The target was a BrnT family toxin from Paracoccaceae: MNTFECDKAKAKSNFEKHNLKFTDAARGIKAGFALTAKSPLSDEHDEERNLSIIGRAGRRAMVAIWTPRGGNVRLISVRHARDKEQEAFDAYIRQTN

The starting binder was an antibody Fv: VH: EVQLVESGGGLVQPGGSLRLSCAASGFFFSNFNFHWVRQAPGKGLEWVASIRPSNGLTSYADSVKGRFTISADTSKNTAYLQMNSLRAEDTAVYYCARLRFTLDLDTFKIRLKSYWGQGTLVTVSS VL: DIQMTQSPSSLSASVGDRVTITCRASQSIGNRLAWYQQKPGKAPKLLIYSASTLQSGVPSRFSGSRSGTDFTLTISSLQPEDFATYYCQQYYVRRNTWTFGQGTKVEIK

Predicted starting complex, target first:
Amino acid sequence: MNTFECDKAKAKSNFEKHNLKFTDAARGIKAGFALTAKSPLSDEHDEERNLSIIGRAGRRAMVAIWTPRGGNVRLISVRHARDKEQEAFDAYIRQTN
Amino acid sequence: EVQLVESGGGLVQPGGSLRLSCAASGFFFSNFNFHWVRQAPGKGLEWVASIRPSNGLTSYADSVKGRFTISADTSKNTAYLQMNSLRAEDTAVYYCARLRFTLDLDTFKIRLKSYWGQGTLVTVSS
Amino acid sequence: DIQMTQSPSSLSASVGDRVTITCRASQSIGNRLAWYQQKPGKAPKLLIYSASTLQSGVPSRFSGSRSGTDFTLTISSLQPEDFATYYCQQYYVRRNTWTFGQGTKVEIK
Repeated sequence: MNTFECDKAKAKSNFEKHNLKFTDAARGIKAGFALTAKSPLSDEHDEERNLSIIGRAGRRAMVAIWTPRGGNVRLISVRHARDKEQEAFDAYIRQTN
Repeated sequence: EVQLVESGGGLVQPGGSLRLSCAASGFFFSNFNFHWVRQAPGKGLEWVASIRPSNGLTSYADSVKGRFTISADTSKNTAYLQMNSLRAEDTAVYYCARLRFTLDLDTFKIRLKSYWGQGTLVTVSS
Repeated sequence: DIQMTQSPSSLSASVGDRVTITCRASQSIGNRLAWYQQKPGKAPKLLIYSASTLQSGVPSRFSGSRSGTDFTLTISSLQPEDFATYYCQQYYVRRNTWTFGQGTKVEIK
């Protein structure tokens, strides 16, 4: 059973540059506590793109850009959360426990 | 957009069993839980059961514990409510509901979206 | 279990009236409280969440507030479309439990 789709070369380079795994991001999106928004890139790419903020225990959150593919998740990129994204995620956790 | 459709309601005798389904259309993996809420004729809303599909966590109202079982099939984006040992007081419209938290990237404020199905009627009568 | 005690059970009001509905939680729930509007034959509609945050598309005459475990829904100037039944609801995300108040029917005088 596939858990997500991605460009394998992109996943490898993303890990080498940022020490962030696409597999961890996909797991986080599916775990139910990721905070998701429609990405502003959706209009530019004529496709639905989502931004998800994914918590990491004791660490800065990561942010994934992804798109739906036939009921699955296609990961496009993963990066560390920026300060405002981290603040929003922390507020989300406080509001939802 | 997400839609919820309940099915499986009908007439059943006391002590009988019935299984309700809640099919969600659209794409969902993450921060959605399924909830069943019932409303007896002329009465208020009563929470029945919830499931978090990501870890299988289930919760039940005291009035249904031991008789009802909630489950989910994430591959079908569908939740189920197995109702056993039905009683007259279980007669109600049963709604499937979900809440989803989302982020507004313009304001960085958290928003909540609420989704409810149309309801399915369960009648428990001799 | 968390109990939600809502009052009044019903009220009669005229268009233009200020309406106040209260809900008390049996223990602290923070701001994890929602208000719903329900019209006959329809599913509930979310009005307010996080105690005081207005849902998108809901008129500004609706407002919510919290003092400790006491929560209030206010309709500042009742409109004809506001005659409905209102419910408070606690939503405890971590325990994955919900509890509704008993409801308040707002009727035309």

Binder residues are marked HC (heavy chain) or LC (light chain) and numbered sequentially along each chain; unmarked residues belong to the target. Structures and outcomes alike were computed rather than measured, with each effect on binding inferred from how the interface of a predicted complex scored.

The site combined a strand with neighbouring helices. In CDR-H3, HC L103 lay against L35 and made a backbone-to-backbone hydrogen bond with T36, while HC L105 covered A37 and L51. HC F101, HC F108 and HC I110 met the helical stretch from K84 to T96. The other heavy-chain loops sat around K30 to F33, and CDR-L3 reached the target's C-terminus. Each candidate was made from, and compared with, the best design so far, called the template.

The first candidate combined HC F29A, HC L103G and LC V93L, and scored far below the template. The original side chains had touched K30 and V73, L35, and T96, respectively. Removing two large hydrophobic groups plausibly cost buried surface, but no reliable pose emerged, and no single edit could be blamed.

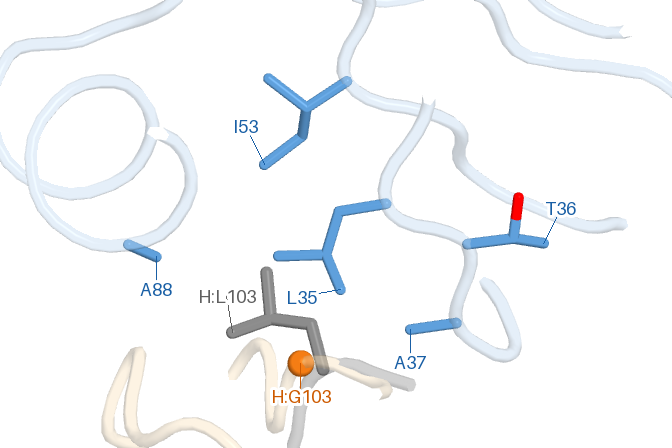
HC L103G beside target L35, T36 and A37, with the old side chain gray, the new one orange and the target's residues blue. Throughout, dashed lines are the polar contacts of just the one model drawn; the text goes by what most predictions agree on, which may be fewer bonds.

With HC L103R alone, predicted binding was far weaker. Leucine had rested on L35 beside the backbone bond to T36, whereas the arginine variant could not be placed with confidence. A long, charged side chain probably suited this nonpolar spot poorly.

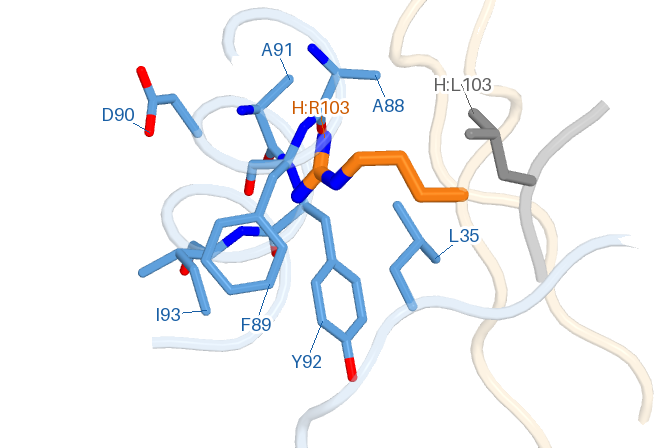
HC L103R laid onto the template's pose, near target L35, A88 and Y92.

Pairing HC N31K with LC Y92L reduced predicted binding. The asparagine had packed against G32 and shared a backbone hydrogen bond with it; lysine only grazed A31. The light-chain leucine gave up a faint contact with N97. The loss at G32 seemed the likelier cause, though the edits were not separated.

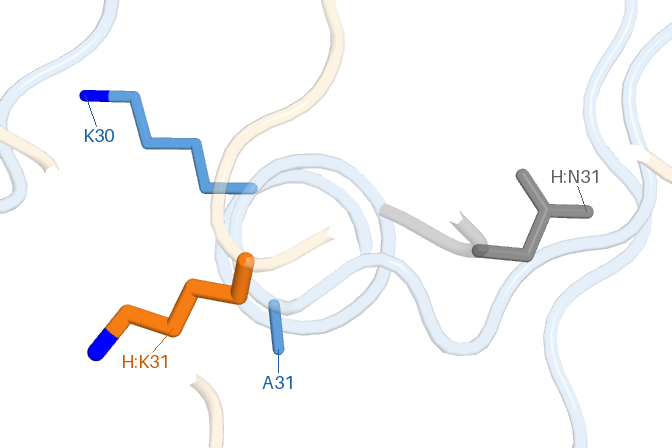
HC N31K near target K30 and A31, with the old binder laid onto the new pose.

HC F29I with LC Y92F left predicted binding about the same. Isoleucine lost the phenylalanine's contacts with K30 and V73. Meanwhile, LC F92 settled against N97, and LC R32 gained hydrogen bonds to the backbone of Q95 and N97. Gains on one chain may have offset losses on the other, and the template was retained.

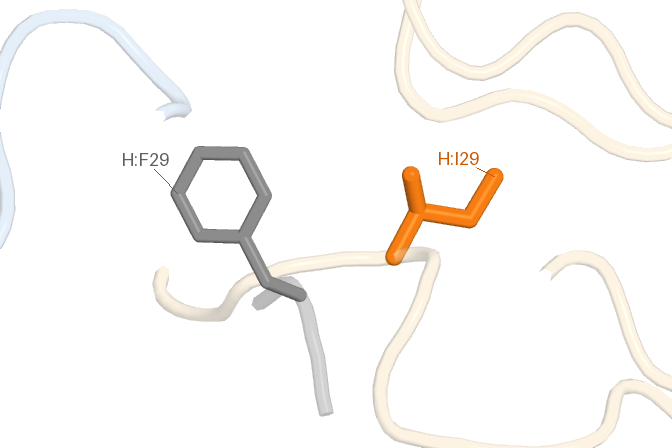
HC F29I, with the old binder laid onto the new pose and no target residue near enough to draw.

The candidate bearing HC I110S and LC R94H scored roughly level with the template. In a shifted pose, serine preserved the isoleucine's contacts with L35 and Y92 and hydrogen-bonded to Q95. Histidine loosened the contact with N97, while HC L103 gained one with A37. A small polar residue thus appeared tolerable at HC 110, although neither edit was kept.

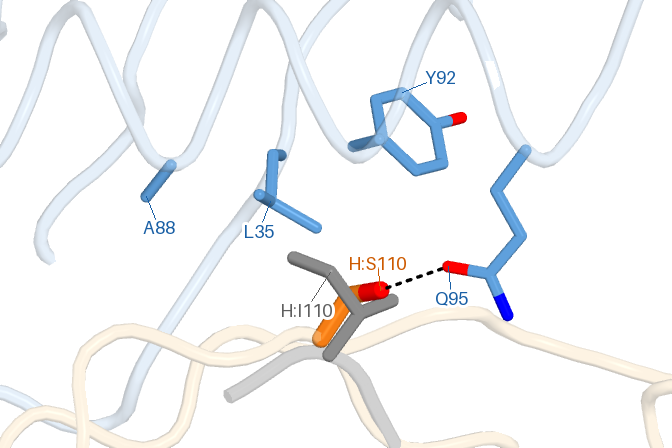
HC I110S among target L35, A88, Y92 and Q95.

HC I110Q by itself weakened predicted binding. Of the isoleucine's three partners, L35, Y92 and Q95, glutamine retained only Y92. Since serine had been tolerated, the difficulty was probably the fit of the longer side chain more than its polarity.

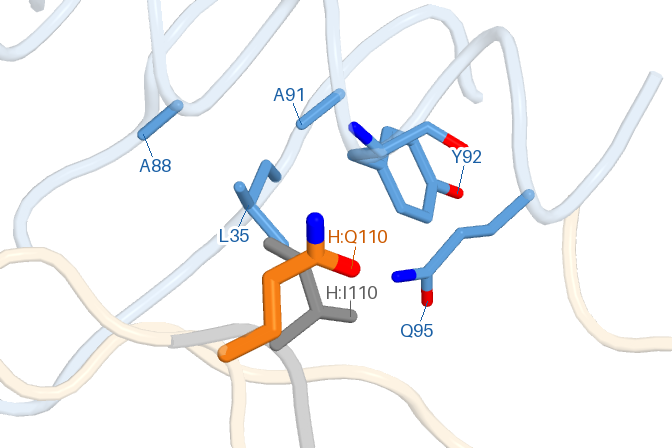
HC I110Q with target L35, A91, Y92 and Q95.

HC R52K and HC F101I together greatly reduced predicted binding. Lysine did not maintain the arginine's contact with F33. Isoleucine reached Y92 but, unlike phenylalanine, missed T96, which LC V93 also lost. Both edits replaced flat groups that pack well against aromatic rings, and either could have driven the decline.

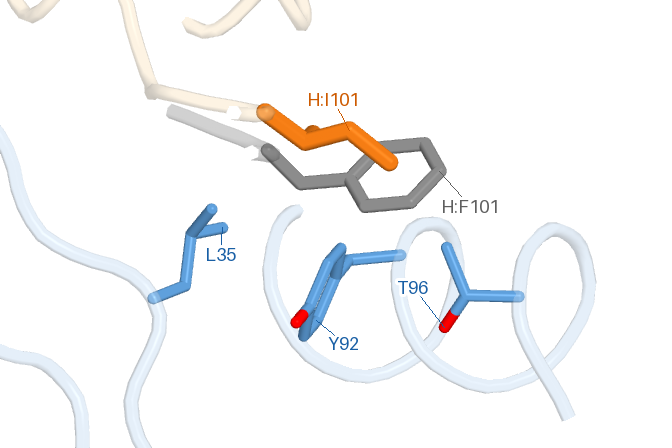
HC F101I beside target L35, Y92 and T96.

Predicted binding was essentially unchanged by HC S30T. Serine had brushed K30 and G32, and threonine brushed T36 instead, as might be expected of a peripheral position. LC R32 picked up a contact with N97, but the edit was not adopted.

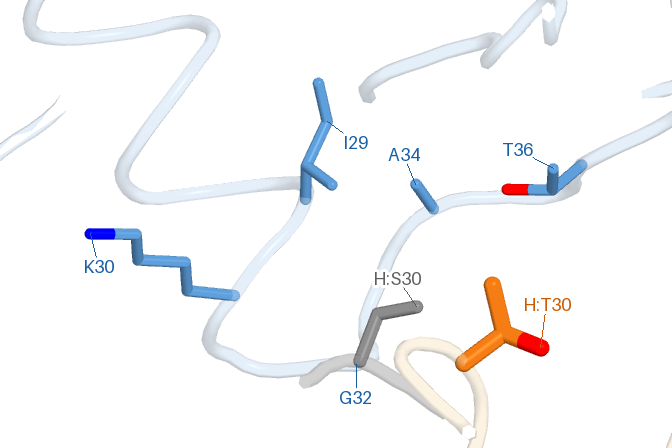
HC S30T near target K30, G32 and T36.

A candidate with HC L105E and LC R94K scored far below the template. Leucine had covered A37 and L51, and arginine had lain against N97; the new pose was too uncertain to interpret. Placing a carboxylate on a nonpolar patch was a more plausible cause than exchanging two basic residues, but neither edit was tested alone.

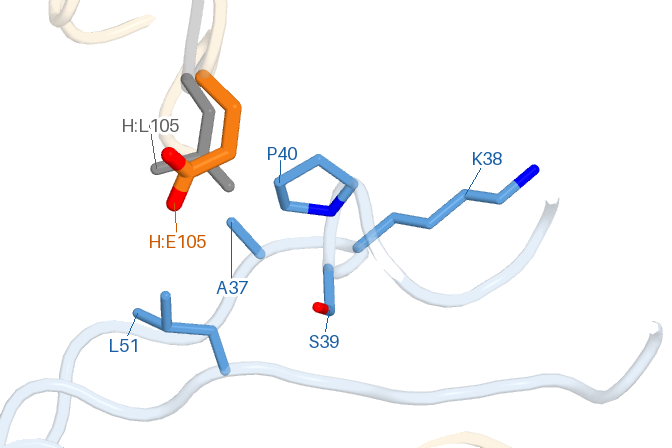
HC L105E with target A37, P40 and L51.

Predicted binding was weaker with HC F27H, HC R100N and HC F108L. Histidine made a new hydrogen bond to E48, while asparagine lost the arginine's marginal contact with T36. Leucine touched only K84 where phenylalanine had spanned K84 and E85, and HC F29 left V73. The added bond apparently did not make up for these losses.

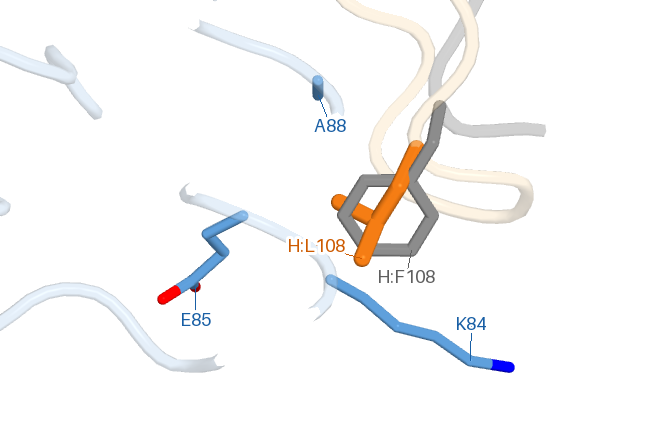
HC F108L beside target K84, E85 and A88.

The combination of HC L103V, HC L105Y and HC F108T scored below the template. The pose shifted, with valine keeping L35 and the T36 bond and adding A37, and tyrosine exchanging A37 for P40 while holding L51. Threonine, like leucine before it at HC 108, lost E85. That shared loss suggested a need for a broad side chain there, without proving it.

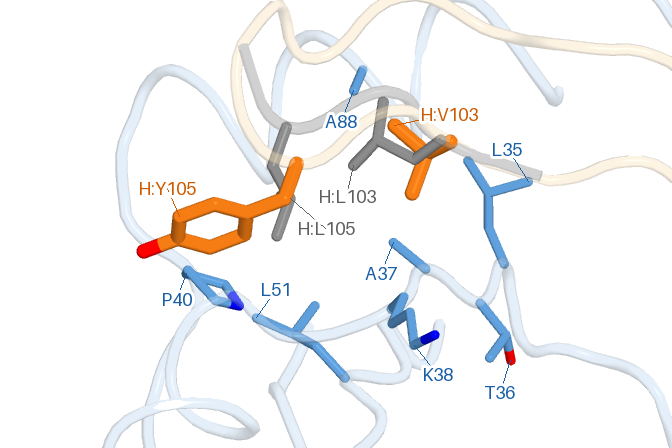
HC L105Y and HC L103V along target L35, T36, A37, P40 and L51.

The single edit HC F108W improved predicted binding. Tryptophan held K84 and E85 and extended to A88, so its larger ring probably covered more of the helix face. Elsewhere, HC S30 gained a hydrogen bond to the K30 backbone and HC L103 reached A37, while HC F29 lost V73 and HC L105 lost L51. The benefit belonged to this edit, though perhaps partly through those adjustments. This candidate became the template.

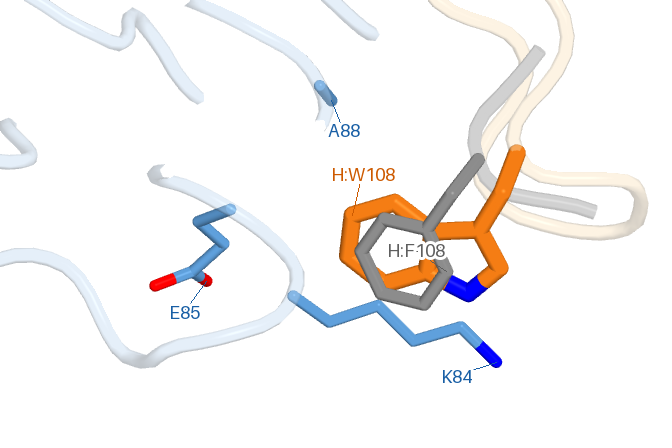
HC F108W beside target K84, E85 and A88.

Adding HC N31I and HC I110P made predicted binding stronger. As the pose shifted, HC 31 moved from G32 to the hydrophobic I29 and W66, taking them over from HC F29. Proline kept the contacts that isoleucine made in this template, with L35, A91 and Y92, and may have stiffened the loop. HC F28 also gained P68, HC F101 gained Q95, and HC S54 bonded to the K30 backbone. Both edits were carried forward, their separate contributions unknown.

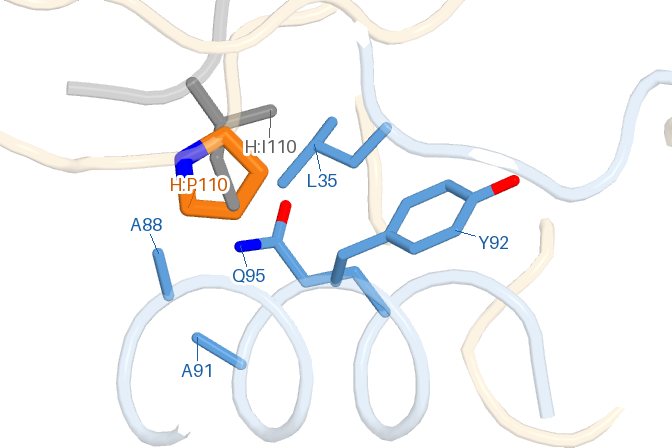
HC I110P among target L35, A91 and Y92.

With LC Y92N, LC V93Y and LC T97I, the next candidate scored above the template. Valine had touched F33 and T96; tyrosine lay against target Y92 and T96, perhaps benefiting from contact between aromatic rings. The other two positions made no stable target contact before or after, although indirect effects could not be excluded. All three edits entered the template.

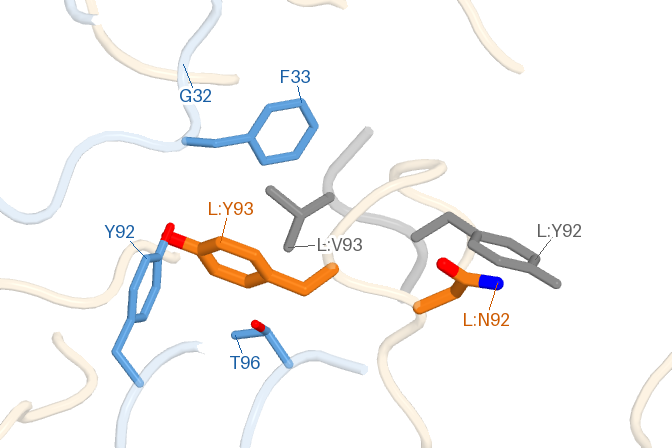
LC V93Y and LC Y92N with target F33, Y92 and T96.

HC F28T, HC S30L and HC F32Y made little difference to predicted binding. Threonine kept W66 and P68 but traded the phenylalanine's packing against G71 and N72 for hydrogen bonds to E48 and N50. Leucine reached N72 where serine had skimmed G71, and HC 32 still had no consistent partner. The exchange appeared roughly even, and the template stood.

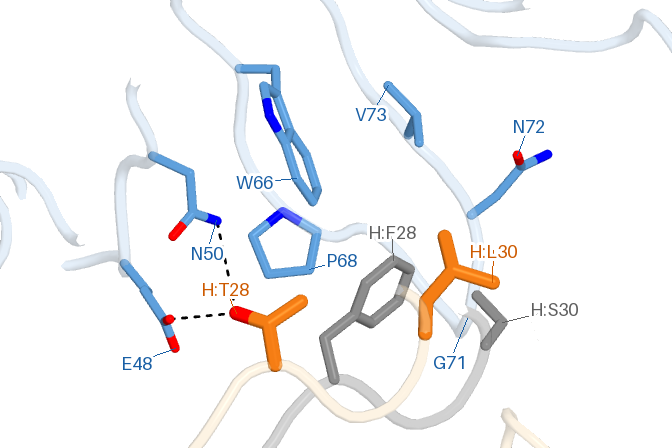
HC F28T and HC S30L near target E48, N50, W66, P68 and N72.

When only HC F28T and HC S30L were introduced, predicted binding again matched the template's closely. Threonine made the same trade, and leucine merely grazed G71 and V73. Contacts gained elsewhere, including a hydrogen bond from HC N55 to the A31 backbone, brought no clear advantage, for reasons the structure did not reveal. Neither edit was kept.

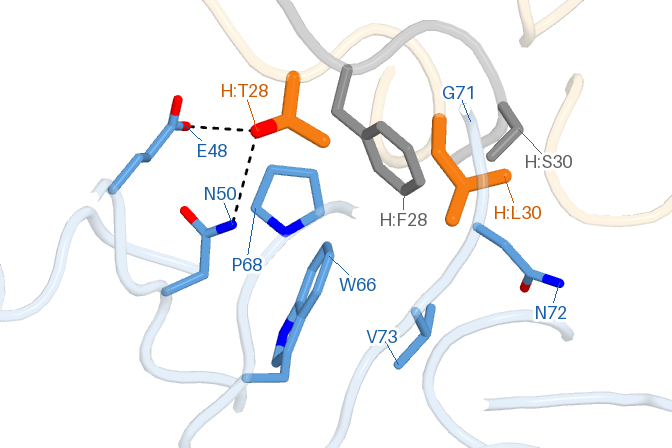
HC F28T and HC S30L with target E48, N50, W66, G71 and V73.

The best design carried HC N31I, HC F108W, HC I110P, LC Y92N, LC V93Y and LC T97I. Its interface was modelled with confidence, and its predicted binding was far stronger than that of the starting Fv.

Its sequence was: VH: EVQLVESGGGLVQPGGSLRLSCAASGFFFSIFNFHWVRQAPGKGLEWVASIRPSNGLTSYADSVKGRFTISADTSKNTAYLQMNSLRAEDTAVYYCARLRFTLDLDTWKPRLKSYWGQGTLVTVSS VL: DIQMTQSPSSLSASVGDRVTITCRASQSIGNRLAWYQQKPGKAPKLLIYSASTLQSGVPSRFSGSRSGTDFTLTISSLQPEDFATYYCQQYNYRRNIWTFGQGTKVEIK

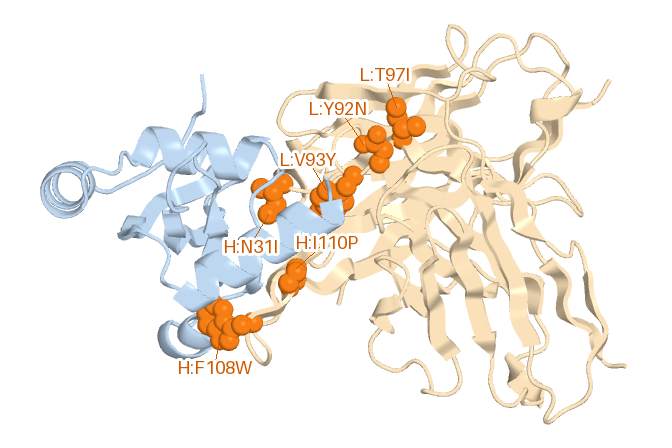
The whole final complex, with the target pale blue, the binder pale orange and the side chains that differ from the start as orange spheres.

Against this target, the predictions favored a largely hydrophobic CDR-H3 bridging the strand and the C-terminal helix. Leucines at HC 103 and HC 105 covered L35, A37 and P40 around a backbone bond to T36. Aromatic residues lined the helix, with tryptophan at HC 108 over K84 and E85, and HC F101 and LC Y93 against Y92 and T96. HC 110 suited a compact residue that stayed in contact with L35. Beside this core, the best model placed hydrophobic HC F28 and HC I31 on W66 and HC R52 on F33, with hydrogen bonds from HC S54, HC R100 and the light chain.

The predictions argued most directly against arginine at HC 103 and glutamine at HC 110. On the less certain evidence of combined edits, they also disfavored glycine at HC 103, glutamate at HC 105, lysine at HC 31 or HC 52, and smaller, nonaromatic residues at HC 101 or HC 108. Extra hydrogen bonds at the rim were not enough to improve a candidate, and the designs that scored higher preserved the nonpolar core while extending the packing around it.